User: How does this 70-residue minibinder sit on its target, a cell wall protein from Trichodelitschia bisporula?

Target: MRFSVTSLLTFSSLAFSLPIEQQPNANPTETAIQQTTRGLKTLSNSLNALTARNADVVSLSSQIMRNGNGLTSIMREGAYQVRRGPDLNVNEALFLTQPVNDMITQTQQTTQSWSASKRIIIGSGGKTVTLNILNDHLAAAAEFSDAMVAKMPALAKSTAQLYGTRAKMLIETAINEFKRS

Starting binder: MASSSLSDRQNKKFEKYQSNAKKAAEAYKKVKANADDDDDEDDDLLELALQRFDSASEKLMDFLIELRDD

This is the structural model for those sequences.
């Protein structure tokens, strides 16, 4: 009877559902990905609130700045923890497929939230601050991607680079939209 | 015969999906390198190239998730 990859991944999903997110594990890369995804979702939610009828633009702008800078910190801390962690074998790299997919999906959604909020942000005088946040995100995403690639088994390094490239390209799309406005 | 965790058929599919995603990423890089900052048509070309890379990388991800579930 073959071992199923599904059986190996089930444990990681259970760890995600714990009420306290201080669960130690041997693979800090999964934790860093999950924390980055949560930071992206928090930022997206604050951006989406900006487009609501009767939005408190001053309060939400402060919240967006905190969430934007917080996401930079999450990614940079994630890169640091990934580099300190163990090298991954092939099975461990395969366990990251769903977490990576979730992170890329949330990156797309957060890029869409930036785009939807663009006119309000620019009209409120937030263009330069937003470009600074997005450039910090791009640099931090590159650091996180490089850390992940460094820990991947040789077989998976090319694939990890592709998904790191996809995340960076999505952030660049948001940067370009704000630059051209 | 030495057994691996991936069959020859699975390895060929992996290489095909990875190659398609690599080609789409290279196409994006070329469009970006040739793009002029002040040309709106170049913005449209960049968006199309990103959409094609998103599609190719999504197919690769679906394959990897299928492998994980085997």

Model: Its second helix lies across the target's helices, with Phe53 against target Leu162, Thr165, Arg166 and Met169, and Met61 against Tyr163 and its neighbors. The first helix and a loop add contacts. Every structure and binding outcome here is computed, not measured. Swapped residues are the binder's, and the partners they touch are the target's.

User: Asp54 hydrogen-bonds to Gln108 and forms a salt bridge with Arg166. Would ordering D54S give me a better binder?

Model: No, an equivalent one is predicted, so the start remains the incumbent. Serine only grazes Arg166, suggesting both bonds are dispensable.

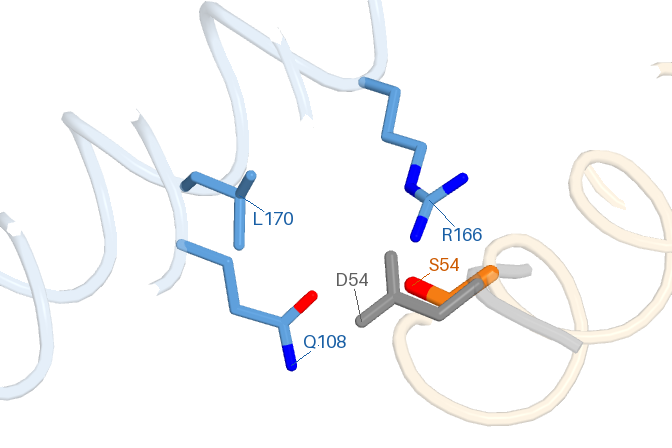
D54S near target Gln108, Arg166 and Leu170, with the old side chain gray, the new orange and target residues blue. Dashes in these pictures mark polar contacts in a single prediction; a bond that most other predictions lack is treated as absent in the text.

User: Phe53 rests on Leu162, Thr165, Arg166 and Met169. Assume F53Y is introduced. Is binding predicted to drop?

Model: No, it should stay level, so Phe53 remains. Tyrosine keeps Arg166 and Met169 and hydrogen-bonds to Leu162's backbone, perhaps offsetting lost packing.

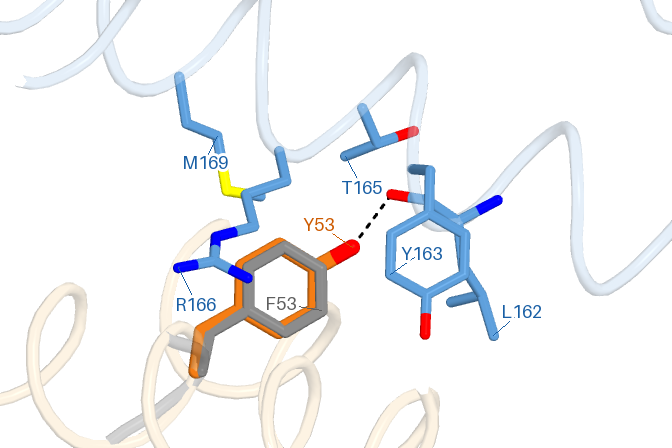
F53Y with target Leu162, Tyr163, Thr165, Arg166 and Met169.

User: Ile65 skims Thr97, Gln98 and Asn101. Is the effect of I65F on affinity positive, negative or null?

Model: Strongly positive in the prediction, making this the incumbent. The larger ring settles against all three, probably covering surface isoleucine cannot reach. Binder Phe14, Leu60 and Leu67 also gain contacts.

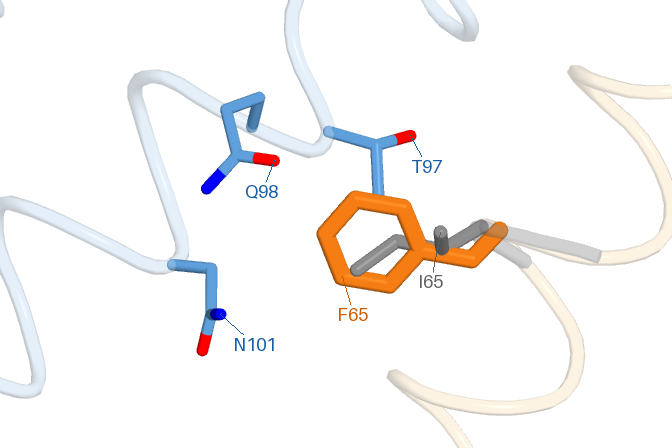
I65F with target Thr97, Gln98 and Asn101.

User: Asp54 pairs with Arg166, and Leu60 touches Thr159 and Tyr163. What happens to binding in the D54E, L60I variant?

Model: It is predicted to fall sharply, so neither is kept. Glu54 meets Arg166 without a salt bridge, and Ile60 loses Tyr163. Isoleucine's branch near the backbone may fit poorly, though neither swap is isolated.

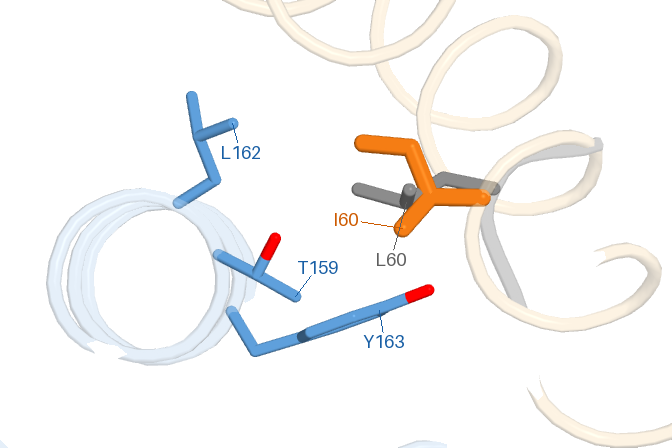
L60I with target Thr159, Leu162 and Tyr163.

User: Alongside Leu60, Met61 contacts Val100, Asn101 and Tyr163. How would L60S with M61T change the interaction?

Model: It would weaken greatly by prediction, and the incumbent stands. No reliable bound arrangement emerges, so contacts are unknown. Two small polar side chains plausibly remove too much hydrophobic cover around Tyr163.

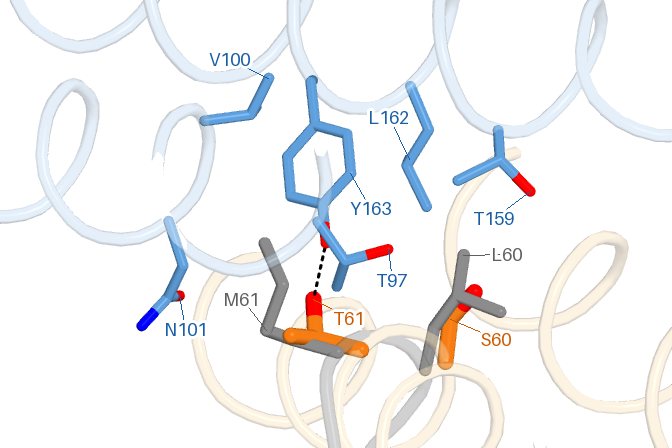
L60S and M61T with target Thr97, Val100, Asn101, Thr159, Leu162 and Tyr163.

User: Phe14 leans on Leu155, and Asp54 still pairs with Arg166. Would F14L plus D54E give me a better binder?

Model: Yes, a better one is predicted, and both carry forward. Leu14 only brushes Leu155 and Thr159, Glu54 lies against Arg166, and binder Leu6 reaches Leu155. These contacts don't clearly explain the gain, but tolerating D54E here points to L60I as the earlier problem.

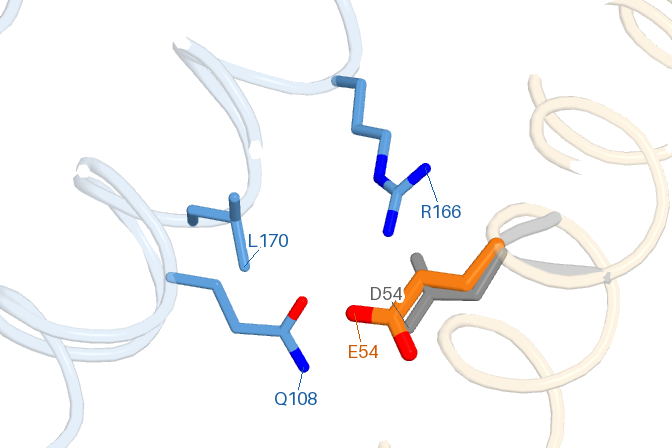
D54E with target Gln108, Arg166 and Leu170.

User: Gln18 hydrogen-bonds to Ser158, Thr159 and Leu155's backbone. Is binding predicted to drop with Q18S?

Model: Yes, steeply, so Gln18 stays. Serine keeps only the Thr159 bond, probably being too short to bridge several partners.

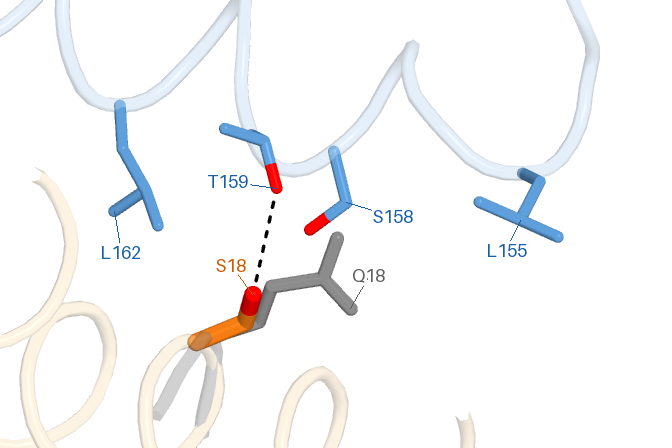
Q18S with target Leu155, Ser158, Thr159 and Leu162.

User: Asp37 hardly reaches Arg180, while Phe65 covers Thr97, Gln98 and Asn101. Is the effect of D37E with F65Y positive, negative or null?

Model: Null, as modeled, and neither is adopted. Glu37 remains marginal, while Tyr65 keeps the packing and adds hydrogen bonds to Gln98 and Asn101. Those may merely replace bonds to water.

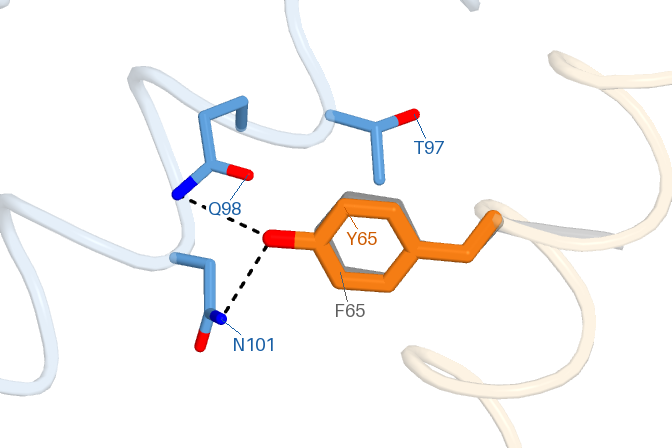
F65Y with target Thr97, Gln98 and Asn101.

User: Ala25 lightly touches Thr165 and Met169, and Arg68 rests on Leu94. What happens with A25Y and R68W?

Model: Predicted binding goes far down, so both are dropped. Tyr25 presses against Thr165 and Met169, and Trp68 against Leu94 and Phe95. The added contacts don't explain the loss, though either ring might crowd the fit.

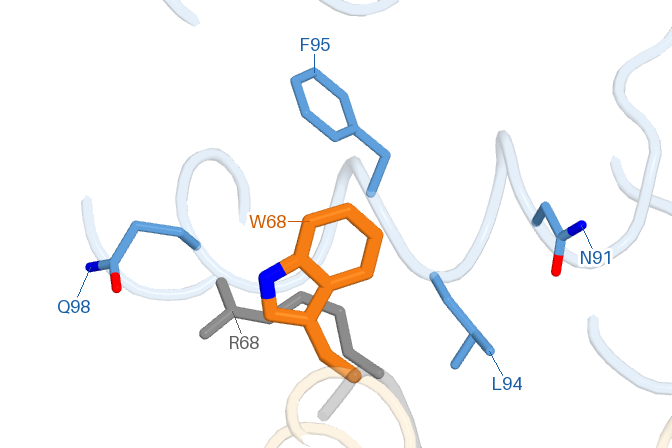
R68W with target Asn91, Leu94, Phe95 and Gln98.

User: Asp37 grazes Arg180, and Asp43 forms a salt bridge with it. How would D37V with D43M change the interaction?

Model: They are expected to strengthen it, and both join the incumbent. Each contacts Asn176, Met43 lies along Arg180, and Val37's backbone hydrogen-bonds to that arginine. Binder Asp40 takes over the salt bridge, while Tyr28 and Asp38 gain hydrogen bonds. The pair seems to add packing without sacrificing charge pairing.

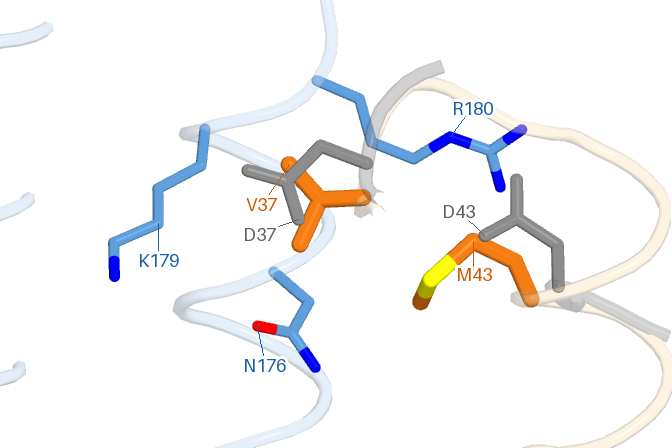
D37V and D43M with target Asn176, Lys179 and Arg180.

User: Ser4 just reaches Val90. Would ordering S4G give me a better binder?

Model: No, a comparable one is predicted, so Ser4 stays. Glycine skims Val90 and Asn91, probably too peripherally to matter.

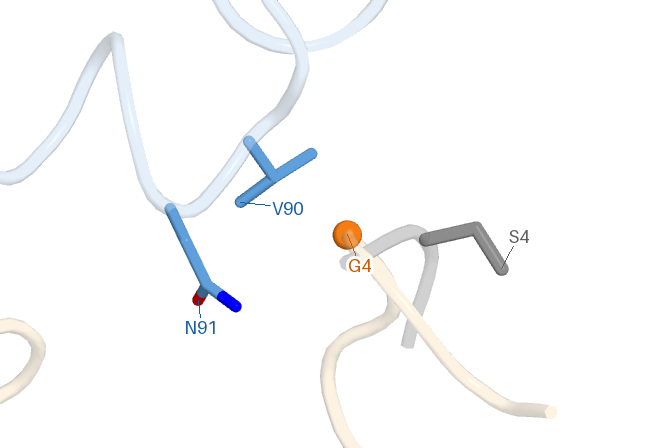
S4G with target Val90 and Asn91.

User: Asn11 brushes Leu155. Assume N11V is introduced. Is binding predicted to drop?

Model: No, it should hold steady, leaving the incumbent unchanged. Valine makes fuller hydrophobic contact with Leu155, apparently too small a gain to count.

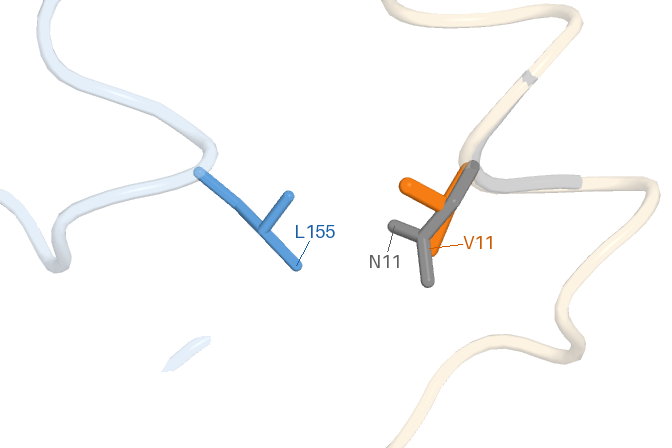
N11V with target Leu155.

User: Leu6 touches Leu155, and Ser57 hydrogen-bonds to Arg166 and, through its backbone, Tyr163. Is the effect of L6Y with S57T positive, negative or null?

Model: Null by prediction, so neither is retained. Tyr6 shifts to Val90, while Thr57 preserves both bonds and leans on Tyr163. This looks like an even exchange.

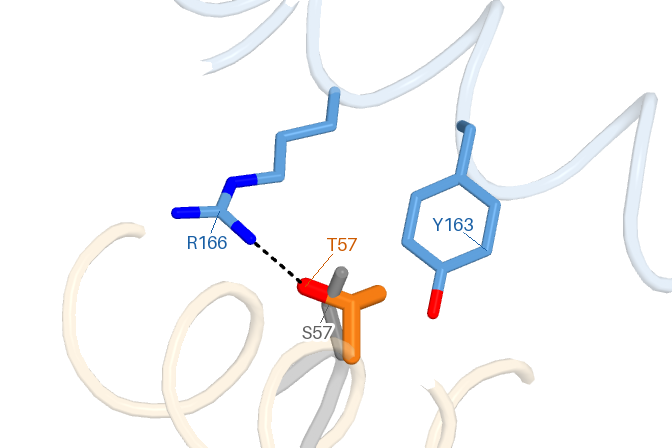
S57T with target Tyr163 and Arg166.

User: Lys22 now only grazes Leu162. What happens in the K22Q variant?

Model: Predicted binding stays put, as does the incumbent. Glutamine sits more snugly against Leu162, but neither that nor the lost charge seems important.

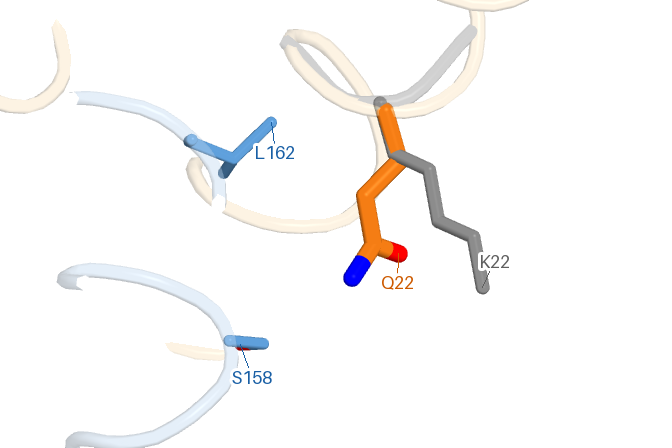
K22Q with target Ser158 and Leu162.

User: Ser4 skims Val90, and Leu50 contacts Met169. How would S4G with L50F change the interaction?

Model: Little change is predicted, and neither is kept. Gly4 remains peripheral, and Phe50 adds Leu170 while keeping Met169. Since S4G alone is neutral, leucine probably suffices here.

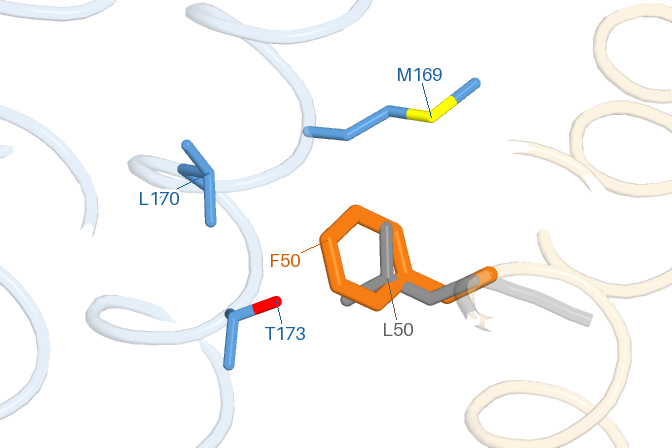
L50F with target Met169, Leu170 and Thr173.

User: Which design comes out best overall?

Model: The one carrying F14L, D37V, D43M, D54E and I65F, with a confidently modeled interface and far better predicted binding than the start.

Final binder: MASSSLSDRQNKKLEKYQSNAKKAAEAYKKVKANADVDDDEDMDLLELALQRFESASEKLMDFLFELRDD

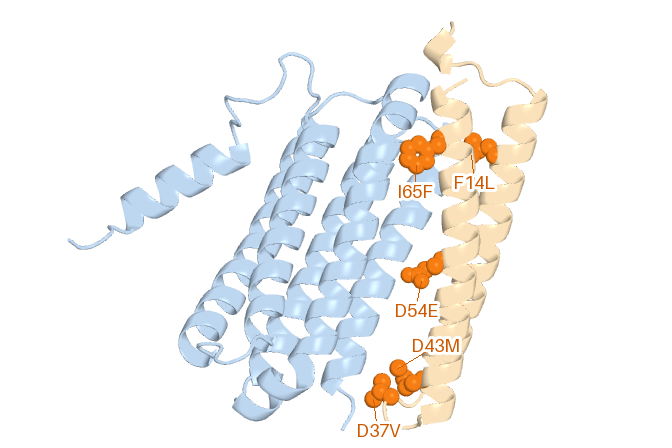
The final complex, with the target pale blue, the binder pale orange and changed side chains as orange spheres.

User: What does this target want from a binder?

Model: The predictions favor an aromatic ring at binder position 65 over target Thr97, Gln98 and Asn101, and a long polar glutamine at 18 reaching Thr159 and Leu155's backbone. They favor keeping Leu60 and Met61 against Tyr163, with either phenylalanine or tyrosine at 53 beside Arg166 and Met169. Nonpolar side chains at 37 and 43, tested together, suit Asn176 and Arg180, with an acid nearby to pair with the arginine.

Binder positions 4, 11, 22 and 54 look tolerant. The predictions disfavor shortening Gln18, making 60 and 61 both small and polar, placing bulky rings at both 25 and 68, and probably isoleucine at 60. Extra contacts alone often bring no predicted gain.